The starting design was an antibody Fv directed at a nuclear transport factor 2 family protein. All structures and effects on binding described here were computed, not measured.

Target: MSGAPAFADWLEIANLKARYCRFLDTKDWDGFAGLFTEGFILDATASGGPRIEGRDAAIASVRTSIEAAKTAHQIHSPEIEVDEDEARAIWAMQDRLLWPGGRTLTGFGHYHERYVREDGVWKIAESRLTRLNLEMTQPSG

Starting design: VH: QITLKESGPTLVKPTQTLTLTCTFSGFKHLALIVIESWIRQPPGKALEWLASIFLMNEKFYNPSLKSRLTVTKDTSKNQVVLTMTNMDPVDTATYYCARLEIGLGSYWGQGTLVTVSS VL: DIQMTQSPSSLSTSVGDRVTITCRASQDVSIYLAWYQQKPGKAPKLLIYDADKLFSGVASRFSGSGSGTDFTFTISSLQPEDVATYFCQQDNWFPWTFGQGTKLEIK

Here is the predicted structure of the unmutated complex.
Amino acid sequence: MSGAPAFADWLEIANLKARYCRFLDTKDWDGFAGLFTEGFILDATASGGPRIEGRDAAIASVRTSIEAAKTAHQIHSPEIEVDEDEARAIWAMQDRLLWPGGRTLTGFGHYHERYVREDGVWKIAESRLTRLNLEMTQPSG
Amino acid sequence: QITLKESGPTLVKPTQTLTLTCTFSGFKHLALIVIESWIRQPPGKALEWLASIFLMNEKFYNPSLKSRLTVTKDTSKNQVVLTMTNMDPVDTATYYCARLEIGLGSYWGQGTLVTVSS
Amino acid sequence: DIQMTQSPSSLSTSVGDRVTITCRASQDVSIYLAWYQQKPGKAPKLLIYDADKLFSGVASRFSGSGSGTDFTFTISSLQPEDVATYFCQQDNWFPWTFGQGTKLEIK
């Protein structure tokens, strides 16, 4: 097990997930799509949502749910393990979504993810969101 | 297209507890942010919202009925369950489940008539 | 609680006519207003969500508009199968509330 290559991969995966948050929050759907494998699996069942197989279907579902909202996804405290061309991570996360009219969602939880390297580029192969807390509110108008 | 089906007893005696199950199938065009709800309609009357569950964690109840209602969700079975205690003849109604998919609209079950009589 | 007031309570008109139904919310519900059709003995059928979005599989003669407190539902050319009761519903925040309905009949 090499420390230097593993740390470089660690940094690339951290940047990959940072781009995930930025592209998602800026609604850069083309940039966002480029982060995932074609067979990407989005598993929201632990947080009350669906399991979606396939990158295009998963992105369509994300887009449908949040395109009208102003969003901020923030991640931190990663536990990243790299093994050659595969990796896994657990990320602490918080999100806040603001829809027109003041409907809001604020949540806390963890992303549980699997990554693969394709043609020298790390991509997200699976993502499962678990929730510690979710709150849906309407701010005063 | 998502299909919803309500199941449970159609006849309940006063004071008994009603348990209704909503089963979801046909997951196509799914939103990630969903709200499952129970709504009832007494014969000839307006629809009345009973309870909702937001994803898995946050639950909301009609304030006038809150002490009698419990809603739970089992994602492994694609089911949402309503429990309503101390049934009374005034609770006779058609009970519907519905699923709001943020950005796509709401899908409704066909409903089940629950009659409360001795 | 947000009260939903529909107008008119009933309406009788001819095939091919334009039908307009209004819904007023007692408080600002933004765009979060839905329109339903319900026939006797049947479940409500969603027609319009988020004030002006046509639900999947619904005929294009149905439309909605408005925001805030004042909302309008329109059938551009009434068809015989449109005989039903029509309800508005707000889903901006809980408790979700429904209008009392508008009964639509053909002369």
């Amino acid at each position: 097990m090499s420390g230097a290559p593993a740390f470089a991969d660690w940094l690339e995966i951290a940047n990959l997930k940072a781009r995930y948050c930025r592209f998602l929050d800026t609604k850069d759907w083309d940039g966002f799509a480029g982060l995932f494998t074609e067979g990407f699996i989005l598993d929201a069942t632990a947080s009350g949502g669906p399991r979606i197989e396939g990158r295009d279907a998963a992105i369509a579902s994300v887009r449908t749910s949040i395109e009208a909202a102003k969003t901020a996804h923030q991640i931190h405290s990663p536990e990243i393990e790299v093994d050659e061309d595969e990796a896994r991570a657990i990320w602490a996360m918080q999100d806040r979504l603001l829809w027109p009219g003041g409907r809001t969602l604020t949540g806390f939880g963890h992303y549980h993810e699997r990554y693969v390297r394709e043609d020298g580029v790390w991509k997200i192969a699976e993502s499962r969101l678990t929730r510690l807390n979710l709150e849906m509110t309407q701010p005063s108008g | 297209q998502i299909t919803l089906k309500e199941s449970g007893p159609t006849l309940v005696k006063p004071t008994q507890t009603l348990t209704l199950t909503c089963t979801f199938s046909g997951f196509k065009h799914l939103a990630l942010i969903v709200i499952e709800s129970w709504i009832r309609q007494p014969p000839g009357k307006a629809l009345e919202w009973l309870a909702s569950i937001f994803l898995m964690n946050e639950k909301f109840y009609n304030p006038s009925l809150k002490s009698r209602l419990t809603v739970t969700k089992d994602t492994s079975k694609n089911q949402v369950v309503l429990t309503m205690t101390n049934m009374d003849p005034v609770d006779t109604a058609t009970y519907y489940c519905a699923r709001l998919e943020i950005g796509l609209g709401s899908y409704w079950g066909q409903g089940t008539l629950v009659t409360v009589s001795s | 609680d947000i009260q939903m007031t529909q107008s008119p309570s009933s309406l009788s008109t001819s095939v091919g006519d334009r039908v307009t139904i209004t819904c007023r919310a007692s408080q600002d519900v933004s765009i979060y207003l839905a329109w339903y059709q319900q026939k006797p003995g049947k479940a409500p059928k969603l027609l319009i969500y988020d004030a002006d979005k046509l639900f999947s599989g619904v005929a294009s003669r149905f439309s909605g508009s408005g925001s805030g407190t004042d909302f309008t539902f329109t059938i551009s050319s009434l068809q015989p199968e449109d005989v039903a009761t029509y309800f508005c519903q707000q889903d901006n925040w809980f408790p979700w509330t429904f209008g009392q309905g508008t009964k639509l009949e053909i002369k």

Numbering is sequential along each chain, with no antibody scheme applied. Binder residues are marked VH or VL, and unmarked residues belong to the target.

In CDR-H1, VH Leu32 sat among the target's Leu42, Pro50, Ser61 and Val62, and VH Ile33 lay against Ser65, Trp99 and Leu105. The loop's backbone hydrogen-bonded to Ser61 and Ser65. CDR-H2 covered Ser47, Gly48, Leu105 and the stretch from Leu134 to Met136, while CDR-H3 touched Thr64 and Trp99. VL met Pro100, Arg103 and the segment from Met136 to Gln138.

## Variant 1: VH 34 and 102

The paired replacement VH Val34Leu/Ile102Thr ranked worse than the start, which remained the working design. In CDR-H1, VH Leu34 only grazed Gly48 and Gly49, much as the valine had grazed Gly48. In CDR-H3, threonine still met Trp99 but offered less nonpolar surface. Elsewhere, VH Ile35 lost Met136, and VH Met56 lost Ser47 and Gly48. Either replacement could have been responsible.

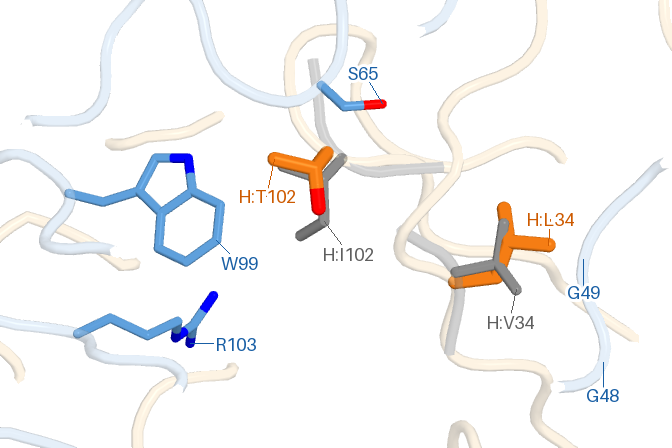
VH Val34Leu/Ile102Thr is shown with Gly48, Gly49 and Trp99, with old side chains in gray, new ones in orange and target residues in blue. Only one of the repeated predictions is pictured each time, with dashes for its possible hydrogen bonds; the description keeps to bonds found in a majority of the models.

## Variant 2: VL 30

Predicted binding was essentially unchanged by VL Ser30Tyr in CDR-L1, and the serine stayed. The ring rested against Pro100 and Gly101, which serine had only brushed, but VL Tyr32 stopped leaning on Arg103. The gain and loss may have offset each other.

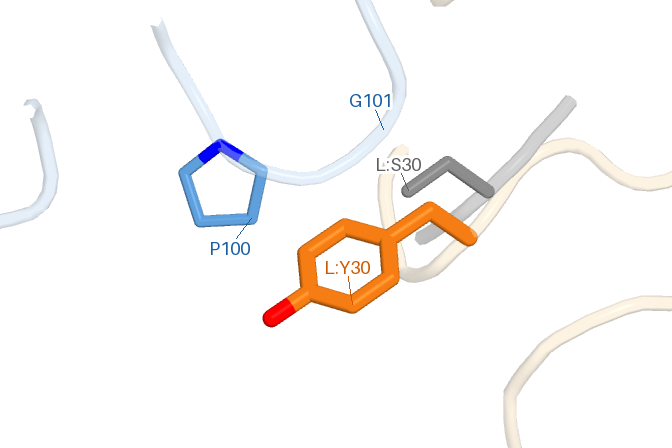
VL Ser30Tyr is shown beside the target's Pro100 and Gly101.

## Variant 3: VH 31 and 32

VH Ala31His/Leu32Phe, in CDR-H1, ranked better and became the working design. Alanine had scarcely reached the target, whereas histidine lay against Thr64 and Ser65. Phenylalanine kept the leucine's contacts, including the backbone hydrogen bond to Ser65, and extended its packing to Ala44, Ile52 and Ser65.

Elsewhere, VH His29 gained Ala60, and VL Ser30 reached Gly101 and Pro139. VH Ile33 lost Ser65, VH Leu104 lost Thor64, and VH Glu58 gave up a hydrogen bond to Met136. Fuller coverage of the target's helix and the adjoining nonpolar patch plausibly helped, although this pair alone could not show which replacement mattered.

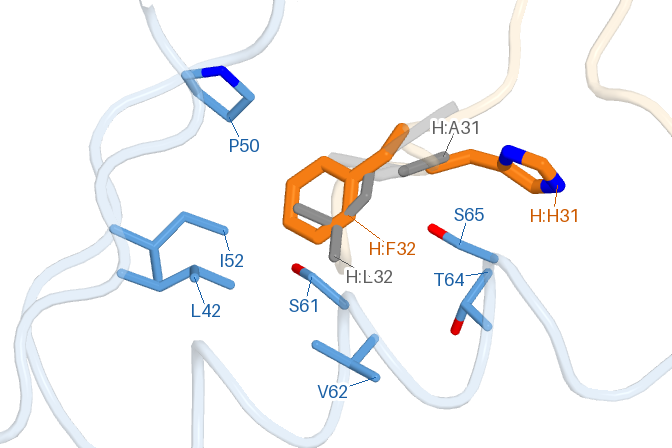
VH Ala31His/Leu32Phe is shown with the target's Leu42, Pro50, Ile52, Val62, Thr64 and Ser65.

## Variant 4: VH 32 and 55

With VH Phe32His/Leu55Tyr, predicted binding was reduced, and neither replacement was kept. VH His32 retained the backbone hydrogen bond to Ser65 but none of the phenylalanine's packing. In CDR-H2, VH Tyr55 held on to Leu134 and added Ser47 and Arg131. A polar ring in a largely nonpolar site seemed the likelier cause, though the tyrosine was never tested separately.

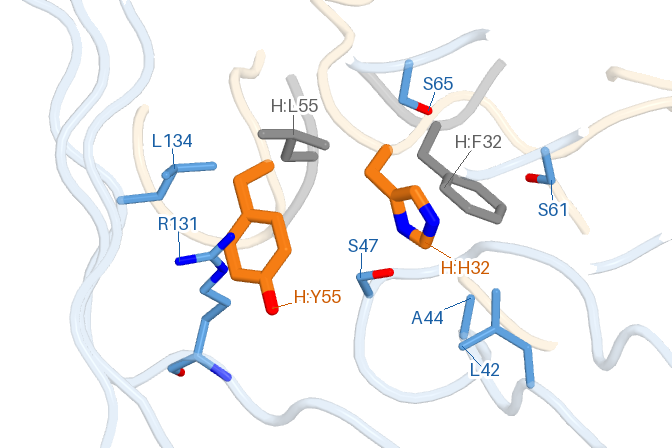
VH Phe32His/Leu55Tyr is shown with the target's Leu42, Ser47, Ser65, Arg131 and Leu134.

## Variant 5: VH 31

On its own, VH His31Arg ranked worse, so histidine was retained. Arginine covered the same helix residues, Thr64 and Ser65, and even added a hydrogen bond to the Thr64 backbone. The contacts did not explain the decline. One possibility was that a long, flexible, charged side chain suited this surface less well than a compact ring.

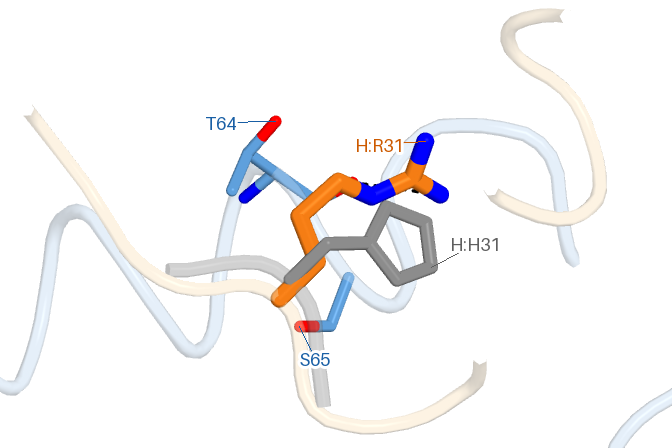
VH His31Arg is shown next to the target's Thr64 and Ser65.

## Variant 6: VL 92

The CDR-L3 replacement VL Asn92Gly ranked about level with the working design and was set aside. Asparagine had made only glancing contact with Arg103, Gln138 and Pro139, while glycine hydrogen-bonded to Gln138 through its backbone. VH Lys73 also settled against Gly48, and VL Ser30 lost Pro139. The asparagine side chain appeared dispensable.

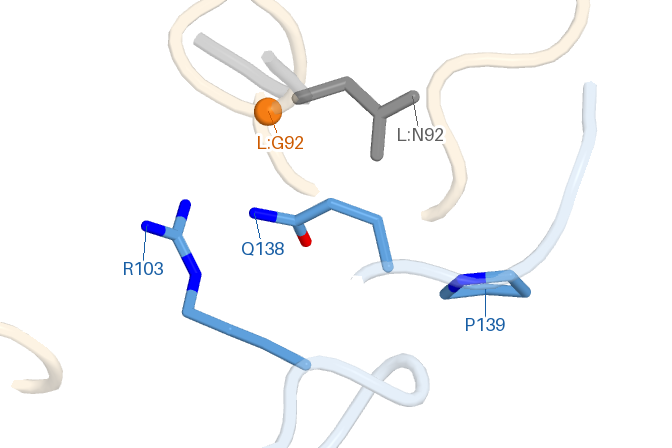
VL Asn92Gly is shown with the target's Arg103, Gln138 and Pro139.

## Variant 7: VH 33

VH Ile33Tyr improved predicted binding and was carried forward. At this CDR-H1 position, isoleucine had touched Trp99 and Leu105. Tyrosine kept both and also reached Leu97 and Ser65, although VL Ser30 lost Pro139. The larger aromatic side chain probably filled the space between the target's helix and its nonpolar strand residues more completely.

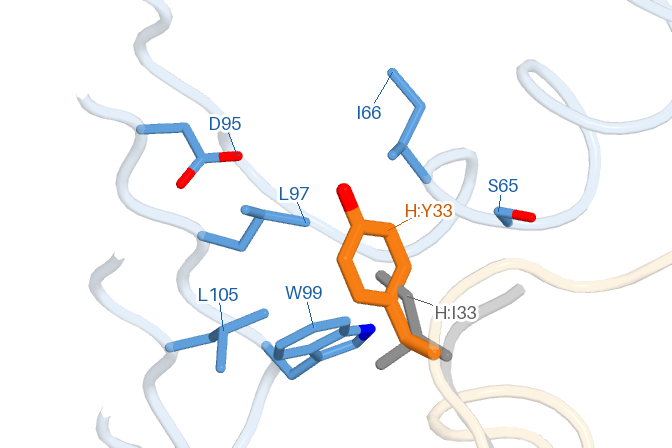
VH Ile33Tyr is shown among the target's Ser65, Leu97, Trp99 and Leu105.

## Variant 8: VH 32

Restoring the starting residue with VH Phe32Leu left predicted binding about the same, and phenylalanine stayed in the working design. Leucine kept Pro50, Val62 and Ser65, along with the backbone hydrogen bond, but gave up Leu42, Ala44, Ile52 and Ser61. Meanwhile, VH Asn57 picked up Leu134.

With VH Tyr33 present, the ring's wider reach thus brought no clear advantage. This hinted that VH His31 had contributed to the gain in variant 3, though the backgrounds differed.

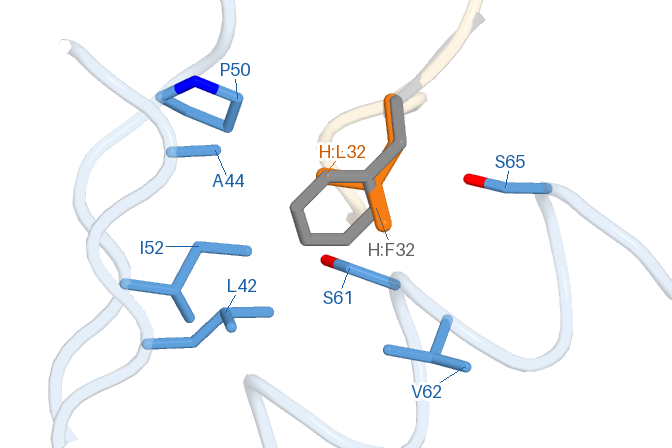
VH Phe32Leu is shown with the target's Leu42, Ala44, Pro50, Ile52, Val62 and Ser65.

## Variant 9: VL 93

The ranking held steady with VL Trp93Thr in CDR-L3, which was not adopted. Tryptophan had leaned on Gln138, and threonine made no lasting contact with the target. That interaction, near the end of the target chain, apparently contributed little.

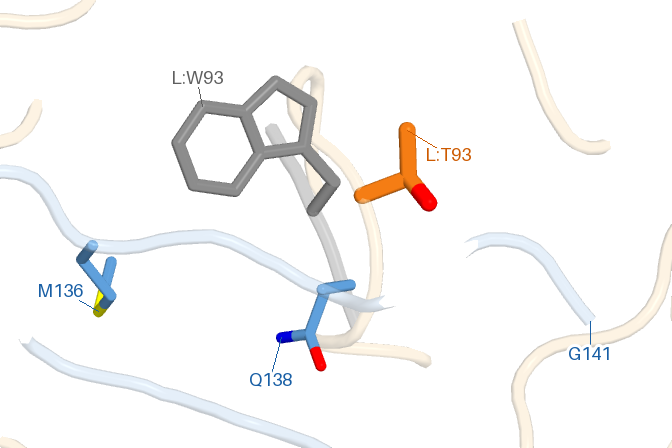
VL Trp93Thr is shown with the target's Met136, Gln138 and Gly141.

## Variant 10: VH 33 and 54

VH Tyr33Leu/Phe54Asn ranked far worse and was dropped. VH Leu33 still met Ser65 and Trp99 but no longer Leu97 or Leu105. In CDR-H2, VH Phe54 had covered Leu105 and Met136, whereas asparagine merely skimmed Met136. VH Leu30 also lost Ile52, and VH Lys73 lost its hydrogen bond to Gly48.

Both rings had rested on Leu105, so removing them together probably uncovered a central hydrophobic patch. How the cost divided between the replacements remained unknown.

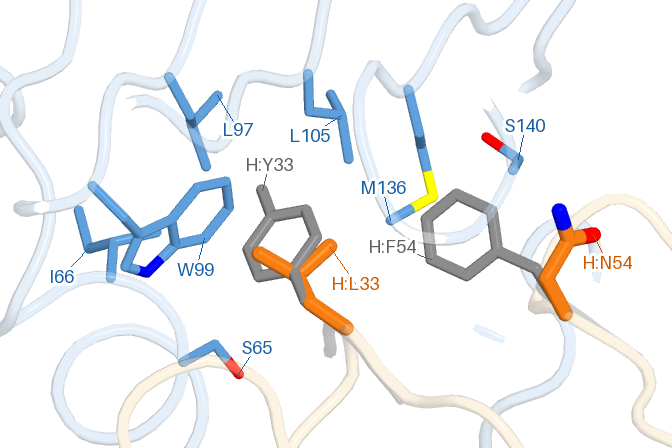
VH Tyr33Leu/Phe54Asn is shown with the target's Ser65, Leu97, Trp99, Leu105 and Met136.

## Variant 11: VL 93

Predicted binding was effectively unchanged with VL Trp93Tyr, so tryptophan remained. The smaller ring only brushed Gln138 and Pro139, in place of firmer contact with Gln138. Together with the threonine result, this suggested that the position tolerated quite different side chains.

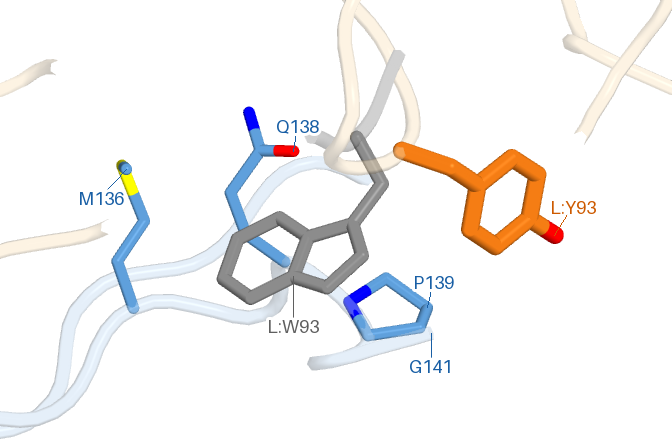
VL Trp93Tyr is shown with the target's Met136, Gln138 and Pro139.

## Variant 12: VH 58

VH Glu58Asp, in CDR-H2, ranked about the same and was not taken forward. Glutamate had been marginally in touch with Leu134 and Glu135, and aspartate only with Leu134. Shortening the side chain preserved its negative charge and left it just as loosely engaged.

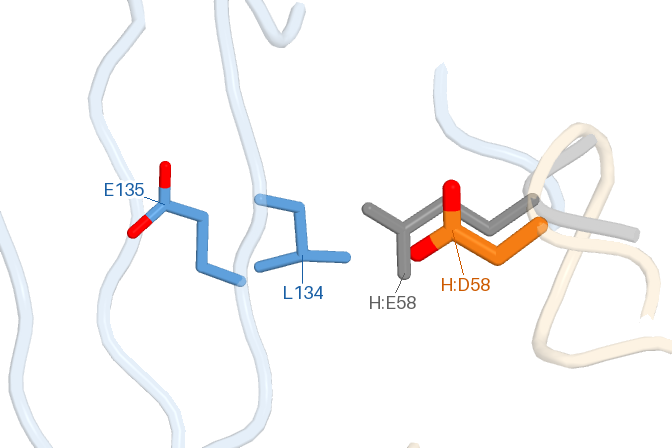
VH Glu58Asp is shown near the target's Leu134 and Glu135.

## Variant 13: VH 58

Reversing the charge with VH Glu58Lys improved predicted binding, and lysine entered the working design. Unlike the loosely placed glutamate, it lay along Leu134 and hydrogen-bonded to that residue's backbone. VH Met56 gained a main-chain hydrogen bond with Ser47, while VH Lys73 lost its bond to Gly48.

Lysine can donate a hydrogen bond to a backbone carbonyl, which neither carboxylate could do, and this may explain the gain. Removing a negative charge near Glu135 may also have helped, although no salt bridge appeared.

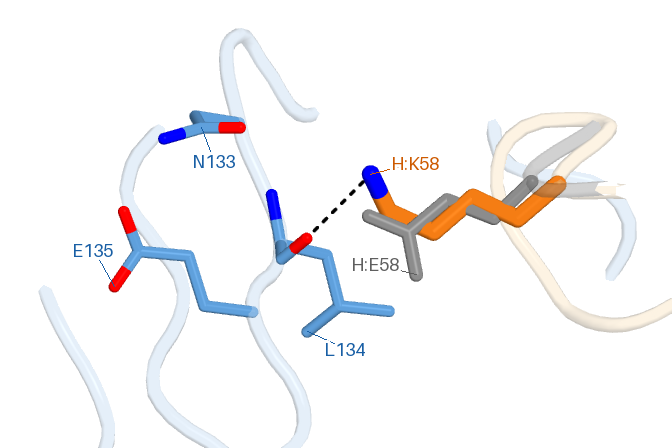
VH Glu58Lys is shown alongside the target's Asn133, Leu134 and Glu135.

## Variant 14: VH 30 and 33

The CDR-H1 pair VH Leu30Asp/Tyr33Arg ranked worse, leaving the working design as it was. Aspartate kept the leucine's contacts with Pro50 and Ile52 and its backbone hydrogen bond to Ser61, but placed a charge against nonpolar residues. Arginine retained Leu97, Trp99 and Leu105, lost Ser65, and formed a salt bridge with Asp95 while coming close to the positively charged Arg131. VL Asn92 gained Pro139.

Repulsion from Arg131, or the cost of partly burying either new charge, could have outweighed the salt bridge. The pair did not separate these explanations.

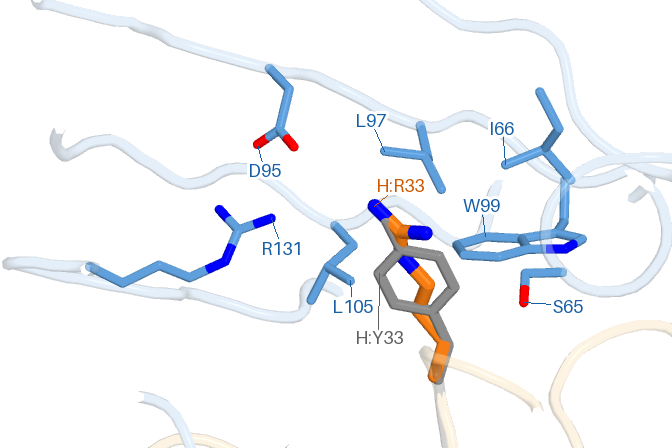
VH Tyr33Arg is shown with the target's Asp95, Leu97, Trp99, Leu105 and Arg131.

## Variant 15: VH 29

VH His29Asn made no appreciable difference to predicted binding, and histidine was kept. Both side chains at this CDR-H1 position rested on Ala60 in the target's helix, so the contact did not seem to require a ring.

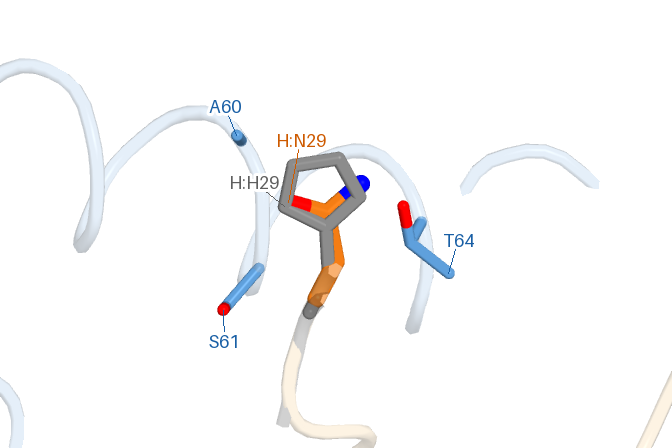
VH His29Asn is shown with the target's Ala60, Ser61 and Thor64.

## The final design and the target's preferences

The best design overall was variant 13, which ranked far better than the start and had a confidently predicted interface. It carried VH Ala31His/Leu32Phe/Ile33Tyr/Glu58Lys, with VL unaltered.

Final design: VH: QITLKESGPTLVKPTQTLTLTCTFSGFKHLHFYVIESWIRQPPGKALEWLASIFLMNKKFYNPSLKSRLTVTKDTSKNQVVLTMTNMDPVDTATYYCARLEIGLGSYWGQGTLVTVSS VL: DIQMTQSPSSLSTSVGDRVTITCRASQDVSIYLAWYQQKPGKAPKLLIYDADKLFSGVASRFSGSGSGTDFTFTISSLQPEDVATYFCQQDNWFPWTFGQGTKLEIK

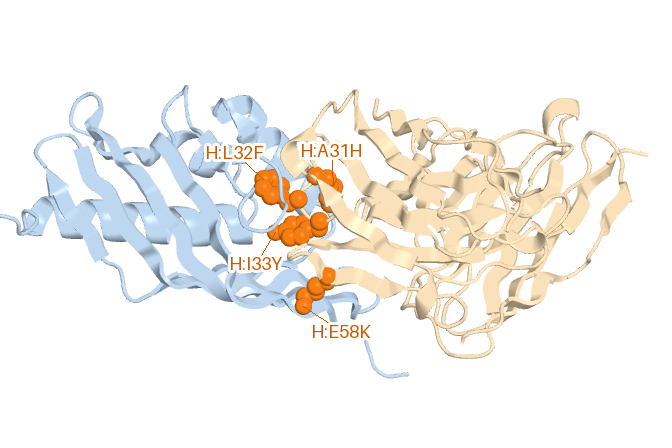
The whole final complex is shown with the target in pale blue, the binder in pale orange and the side chains that differ from the start as orange spheres.

The predictions favored an interface carried by CDR-H1 and CDR-H2. Tyrosine at VH 33 and phenylalanine at VH 54 together covered the nonpolar surface of Leu97, Trp99, Leu105 and Met136, though only the tyrosine's benefit was isolated. VH 32 suited a hydrophobic side chain near Pro50 and Val62, with phenylalanine and leucine ranking alike. Histidine was preferred to arginine at VH 31, and lysine to either acid at VH 58, where it could reach the Leu134 backbone. VH 29 and VL 30, 92 and 93 tolerated the replacements tried without gaining from them.

The predictions argued most strongly against removing the rings at VH 33 and 54 together. On the less certain evidence of other paired replacements, they also disfavored histidine at VH 32, charges at VH 30 and 33, and VH Val34Leu/Ile102Thr. An added hydrogen bond or salt bridge did not reliably improve predicted binding, and the favored designs kept the target's nonpolar patches covered by hydrophobic or aromatic side chains.